Designing a nanobody against a Micromonosporaceae helix-turn-helix protein

The target is a helix-turn-helix protein from Micromonosporaceae, possibly a single domain of it: MLEHFAEELRLARATAGMSQAALAEALSYSGALVAKVETSERRPSLDFARRCDAVFQADGRFERIQRRISRETVVPWFRDWAGIEQETTALRWFEPLCVPGLLQTEGYARALLTGGGLFAPDEIEQQVSTRLDRQALLARDRPPLLTALIDEHVLRRTVGGPEVMREQIQHLVKLGSAFPRVRIQVVPTSAGAYVGLGGPFVIASAASGKVCLVPVRLLG

The starting nanobody, numbered sequentially rather than by an antibody scheme: QVQLVESVGGLVQPGDSLRLSCAASGPRFDMLTVAWFRQVPGKEREFVSHIRYNDKTEYADSVEGRFTISRDSAKRTVYLQMNTLAPEDTAAYYCAAVVSFRLTLVEPEQYDSWGQGTLVTVSS

Modelled complex:
């Protein structure tokens, strides 16, 4: 998909008779970024793709390719999750196995995905990047109300060694204090059996009133 | 809602040092990534350095080893210590901020709060 975007961009630019520098000026991006997108060395952002559509009057073509790039970097069982996140006003995240992906540090996410053994090194870096990009949800103008119920054993498992895990715990504290709409709660061992023992899941509520149960598989 | 105020720049000679500061007001200072960009008239803004919410730093190749970025949380201020200044460092310097957990934060479009800019001139 990255190469497809690059090929379409090169073709559209050549057809319009534009240099990379002229295109960069028209897009309000650097010429270096345009060159790297055209060589598949950089992933195009949604903003970049939309501006390409405007400059070339491509009727949303670049945005459609970019959205496939974004969807194809998510594991298949999460394919629809990105659309749900964009419309969500509240998230209730029940996590018995690991720190919720929206709350992971880079070091924790990398350690978790490395230890899982399912991905090559390049795939791990891409999955880490995608996971960290999802966290922008917490920083948008109207963030969803996030209530995260984390099993006590999640916090006791040292993922990535003591320093990585300490950084992850400190990050949870910072998120809870800096973001009023982030509520982090711990399910203690003394609670006994509870619904989260069946595996992680998220209850997503949209402004439309839709409520969606989304299973969380494979490491958050 | 984050507001950024840069210190006054200056006119210096080659080899001199200068320290810029960027004072931040508003919520969530501890979660901000704060960056310095610079711009020479007629060119695009160039990444200089950033310090992330977790205190990791990054520098452009052209300034690495000469410039140091740091954060003082008590003063809610980010500093850029610029050593061994050369004429090619002459530019308008801009402080920028964002709350973002992305791995790469070196493009101006990724930042949503900007200071007014301050001029640094290194005489030839």
């Amino acid at each position: 998909m990255l190469e497809h975007f690059a090929e379409e961009l090169r073709l559209a630019r050549a057809t319009a008779g534009m240099s990379q520098a002229a295109l960069a000026e028209a897009l309000s991006y650097s010429g270096a970024l345009v060159a790297k997108v055209e060589t598949s060395e950089r992933r195009p952002s949604l903003d970049f793709a939309r501006r390409c559509d405007a400059v070339f009057q491509a009727d949303g073509r670049f945005e459609r390719i970019q959205r496939r790039i974004s969807r194809e970097t998510v594991v298949p069982w999460f394919r629809d999750w990105a659309g749900i996140e964009q419309e969500t006003t509240a998230l209730r995240w029940f996590e018995p196995l690991c720190v919720p992906g929206l709350l992971q540090t880079e070091g924790y996410a990398r350690a978790l995905l490395t230890g899982g053994g399912l991905f090559a090194p390049d795939e791990i870096e891409q999955q880490v990047s995608t996971r960290l990009d999802r966290q922008a949800l917490l920083a948008r103008d109207r963030p969803p109300l996030l209530t995260a119920l984390i099993d006590e054993h999640v916090l006791r498992r040292t993922v990535g060694g003591p320093e990585v895990m300490r950084e992850q715990i400190q990050h949870l504290v910072k998120l809870g204090s800096a973001f009023p709409r982030v509520r982090i709660q711990v399910v203690p061992t003394s609670a006994g059996a509870y619904v989260g023992l069946g595996g992680p899941f998220v209850i997503a509520s949209a402004a439309s009133g839709k409520v969606c149960l989304v299973p969380v598989r494979l490491l958050g | 809602q984050v507001q950024l105020v840069e210190s006054v720049g200056g006119l210096v000679q080659p080899g001199d040092s200068l320290r810029l500061s960027c004072a931040a007001s508003g919520p969530r200072f501890d979660m901000l990534t704060v960056a310095w960009f610079r711009q020479v008239p007629g060119k695009e803004r160039e990444f200089v350095s950033h310090i992330r919410y977790n205190d990791k730093t990054e520098y452009a190749d052209s300034v690495e080893g000469r410039f140091t970025i740091s954060r003082d949380s008590a003063k809610r201020t980010v500093y850029l210590q610029m050593n061994t200044l050369a004429p090619e460092d002459t530019a308008a310097y801009y402080c920028a901020a964002v709350v973002s957990f992305r791995l790469t934060l070196v493009e101006p479009e990724q930042y949503d709060s900007w200071g007014q800019g301050t001029l640094v001139t290194v005489s030839s």

All structures and outcomes here are computed predictions about the interface, not measurements.

Q: Binder L103 rests against target E106, V128, S129 and L132, while binder E109 makes no lasting contact. What does L103R/E109S do?

A: It is predicted to be harmless but no better, so the starting design remains the current lead. Binder R103 and R52 form salt bridges with target E106. Lost leucine packing and the nearby positive charge of target R110 may cancel that gain.

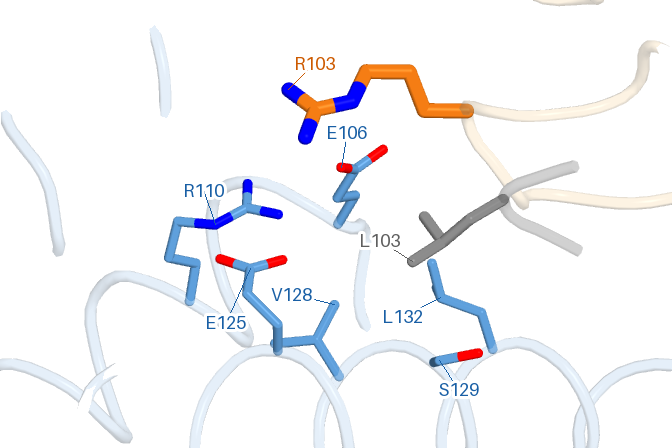
L103R near target E106, R110 and L132, with the old side chain gray, the new one orange and target residues blue. Throughout, dashed lines are the polar contacts of just the one model drawn; a bond that most other predictions lack is treated as absent in the text.

Q: Binder N54 grazes target E167, V99 touches target A139, and R102 forms a salt bridge with target D133. How does N54M/V99P/R102Q fare?

A: The calculation disfavors it, and no reliable binding pose emerges. Glutamine cannot keep the salt bridge, and proline may distort the CDR3 loop.

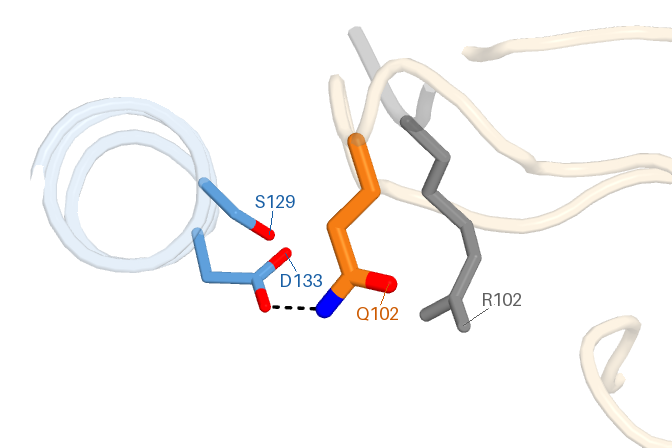
R102Q beside target S129 and D133.

Q: Binder M31 lies against target K174, L175 and F179, while binder V106 has no steady partner. What about M31L/V106I?

A: This is predicted to impair binding, and the nanobody's placement becomes uncertain. Branched leucine may fit the patch less well than flexible methionine, though V106I could also contribute.

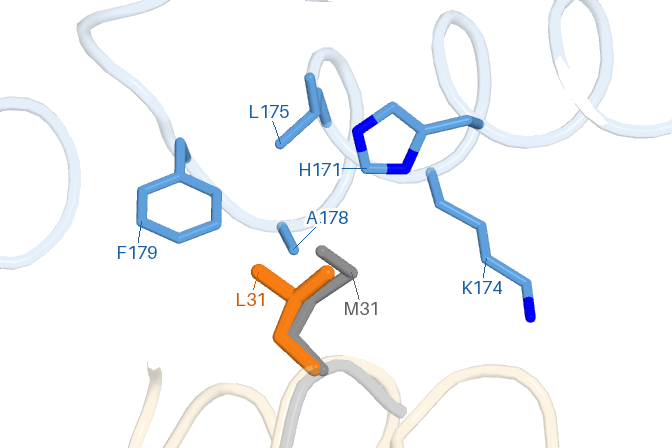
M31L laid onto the earlier pose, near target K174, L175 and F179.

Q: Binder Y53 touches target H171, R102 pairs with target D133, and L103 lies by target E106. What follows from Y53R/R102M/L103D?

A: The design is computed to be unfavorable. There is no dependable pose, but removing a positive charge and adding a negative one probably suits this acidic patch poorly.

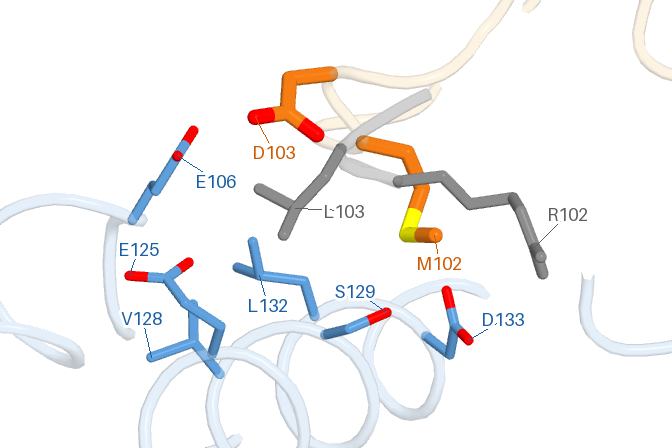
L103D and R102M laid onto the earlier pose, near target E106 and D133.

Q: Binder R28 leans on target F179, and L103 covers the patch around target E106 and L132. How does R28Y/L103S compare?

A: It is predicted to improve binding and becomes the current lead. Y28 touches target A139 as well as F179, and S103 makes hydrogen bonds to target E106, including a backbone bond. Binder R102 trades packing against target D133 for S129 and L132, hydrogen bonding to S129 and keeping its salt bridge. A ring on a nonpolar patch and a hydroxyl beside an acid both seem suitable, but their effects cannot be separated.

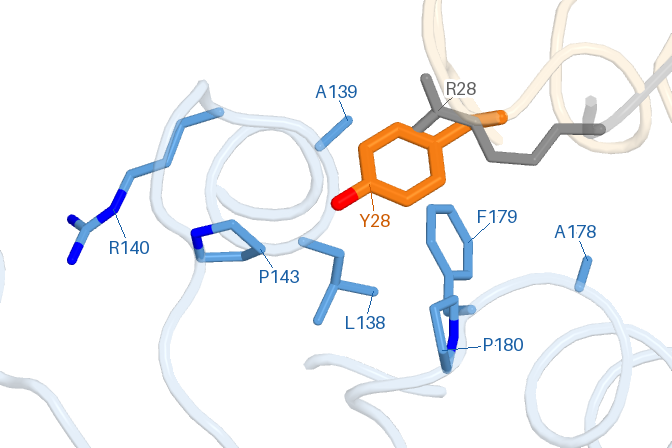
R28Y near target A139 and F179.

Q: Binder Y28 and M31 now share target F179, and S103 bonds to target E106. What happens with Y28I/M31W/S103R?

A: The calculation strongly disfavors it and cannot place the nanobody with confidence. The ring at 28 and the serine hydroxyl are gone, and tryptophan may crowd methionine's site.

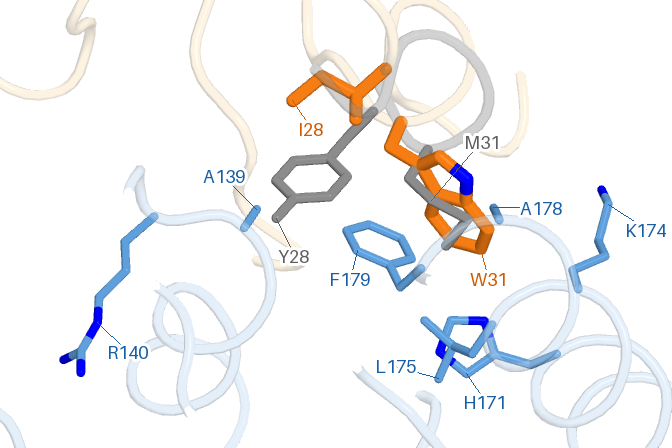
M31W and Y28I near target A139, L175 and F179.

Q: Binder D30 brushes target K174 and A178, while F101 sits among target Q135, L138, H171 and L175. What is the effect of D30E/F101L?

A: The pair is predicted to be harmful, leaving no trustworthy pose. Leucine may fill less of the site in this particular design, but neither replacement is tested alone.

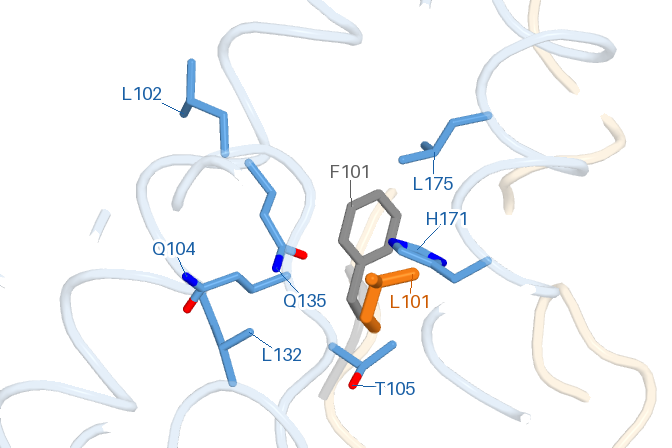
F101L laid onto the earlier pose, near target Q135, H171 and L175.

Q: Binder Y53 touches and hydrogen bonds to target H171, and R102 engages target S129, L132 and D133. Where does Y53W/R102K lead?

A: It is favored by the calculation, and both replacements carry forward. In a shifted pose, W53 spreads across target T105, E167, Q170, H171 and K174, with a backbone hydrogen bond to K174. K102 keeps the salt bridge. Binder N54 gains a hydrogen bond to target E167, while F101 leaves target L175. Tryptophan's broader ring plausibly helps, though lysine may share the credit.

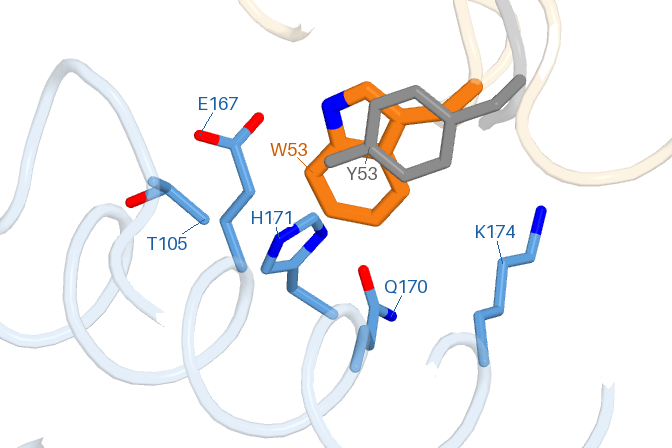
Y53W among target T105, E167, Q170, H171 and K174.

Q: With binder W53 spanning the surface around target H171, and S103 bonded to target E106, what does W53F/S103W do?

A: It is computed to be highly unfavorable, with no clear pose. Phenylalanine offers less surface, and tryptophan is probably too bulky for serine's place.

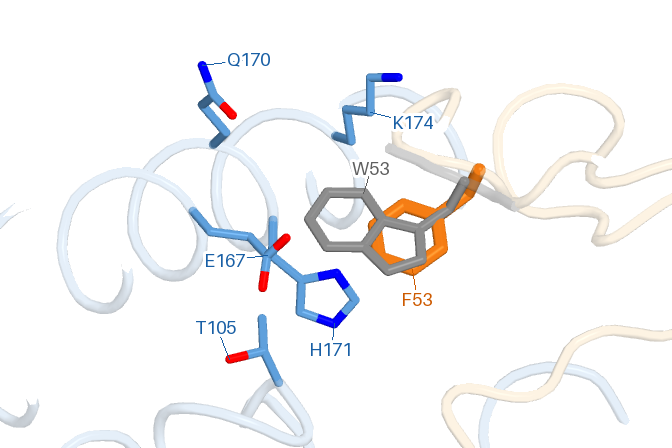
W53F laid onto the earlier pose, near target T105, H171 and K174.

Q: Binder V99 touches target A139, and K102 meets target S129, L132 and D133. How does V99I/K102R turn out?

A: It is predicted to impair binding greatly. Yet I99 adds contact with target F179, and R102 keeps lysine's partners while adding a hydrogen bond to the backbone of target S129. The contacts do not explain this result.

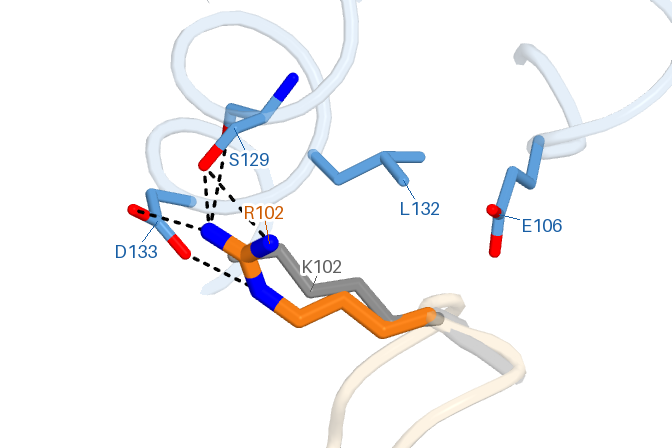
K102R near target S129, L132 and D133, with the old binder laid onto the new pose.

Q: Binder V99 meets target A139, F101 meets target Q135 and H171, and S103 bonds to target E106. What comes of V99Y/F101Y/S103I?

A: The design is heavily disfavored by the calculation, and its pose is uncertain. Isoleucine lacks serine's hydroxyl, and tyrosine may overfill position 101, but no single replacement can be blamed.

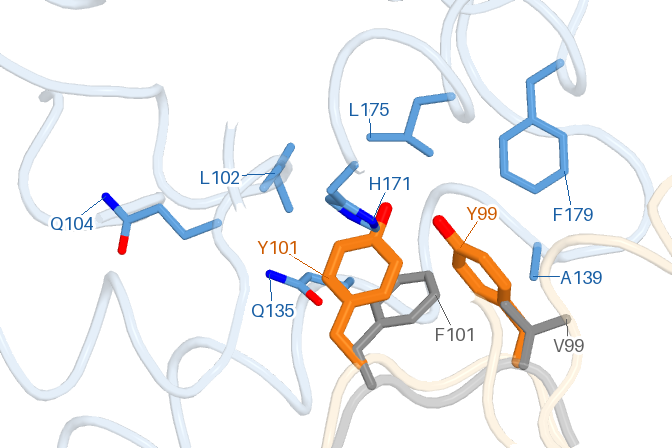
F101Y and V99Y near target Q135, A139, H171 and F179.

Q: Binder K56 and K102 form salt bridges with target E167 and D133, respectively, and F101 touches target Q135 and H171. What about K56V/F101W/K102T?

A: This is predicted to be very harmful, and no convincing pose appears. Losing both positive charges while enlarging the ring at 101 is a likely cause.

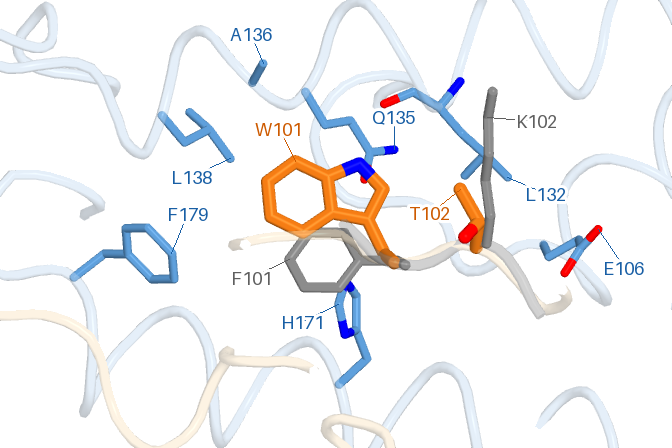
F101W and K102T laid onto the earlier pose, near target L132, Q135 and H171.

Q: Binder V99 contacts target A139, F101 contacts target Q135 and H171, and binder E107 has no steady partner. How does V99Y/F101L/E107K fare?

A: Predicted to be helpful, it becomes the current lead. The pose shifts, with Y99 reaching target A139 and F179, L101 touching only target H171, and K107 making no lasting contact. Binder R71 no longer sits near the like charge of target K174. Added packing and reduced repulsion may explain the gain. V99Y and F101L each appeared in a disfavored design, so their value seems to depend on the residues around them.

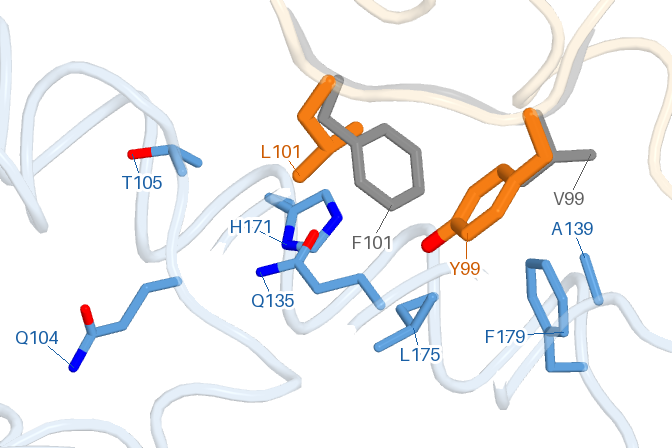
F101L and V99Y near target A139, H171 and F179.

Q: Binder Y28 covers target A139 and F179, and W53 covers target T105, E167, H171 and K174. What does Y28N/W53Y do?

A: It is computed to be unfavorable. N28 retains only target F179. Y53 hydrogen bonds to target E167 and K174 but packs only against H171, and binder K56 loses its salt bridge. The smaller side chains probably give up too much surface.

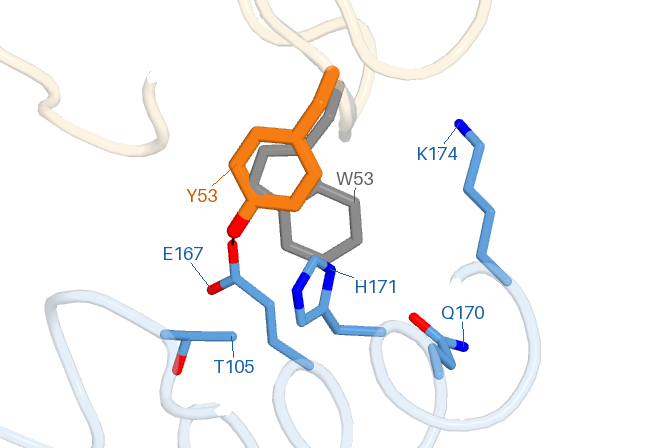
W53Y near target E167, H171 and K174.

Q: Neither D30 nor E58 of the binder steadily touches the target. What happens with D30E/E58K?

A: The calculation finds it about neutral, and it is not kept. E30 reaches target A178 and K58 finds no steady partner, suggesting that both positions are peripheral.

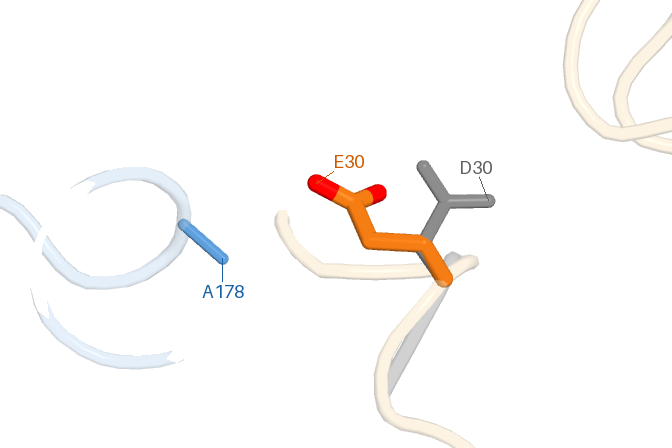
D30E beside target A178.

Q: Binder N54 and S103 hydrogen bond to target E167 and E106, respectively. How does N54Y/S103L compare?

A: It is predicted to impair binding severely, with no reliable pose. Bulkier, less polar side chains probably disrupt the bonds to both glutamates.

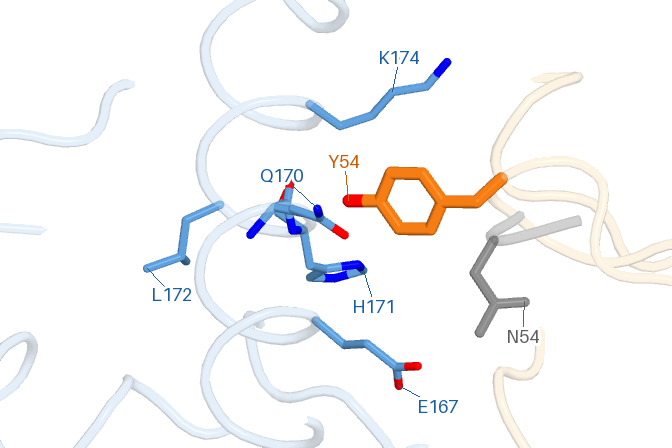
N54Y near target E167, Q170 and H171.

The best design carries R28Y/Y53W/V99Y/F101L/R102K/L103S/E107K and is computed to be far more favorable than the start: QVQLVESVGGLVQPGDSLRLSCAASGPYFDMLTVAWFRQVPGKEREFVSHIRWNDKTEYADSVEGRFTISRDSAKRTVYLQMNTLAPEDTAAYYCAAVYSLKSTLVKPEQYDSWGQGTLVTVSS

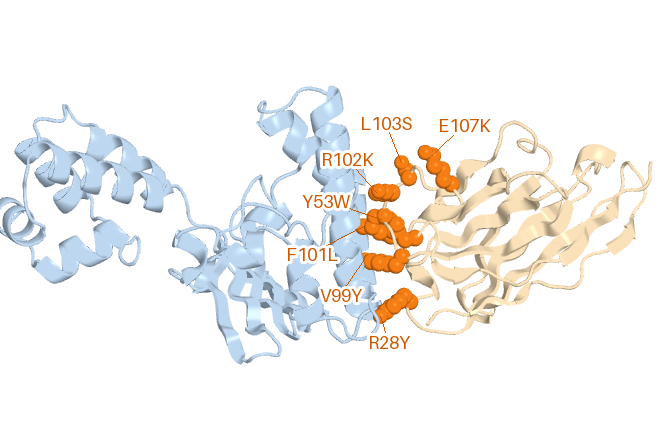
The whole final complex, with the target pale blue, the binder pale orange and side chains that differ from the start as orange spheres.

Against this target, the predictions favor broad packing alongside polar partners for its acidic residues. Binder tyrosines at 28 and 99 cover target A139 and F179, and flexible M31 lies along target K174, L175, A178 and F179. The large ring of binder W53 and, in the final pose, the more compact L101 meet target H171. Target E167 is served by binder N54 and K56, target D133 by a positive side chain at 102, here lysine, and target E106 by the small, polar S103.

The predictions generally disfavor designs that remove the charge at binder position 102, shrink the rings at 28 or 53, replace M31 or N54, enlarge 101 beyond phenylalanine, or exchange S103 for something bulky. Because every design combines replacements, these preferences are best read as belonging to combinations.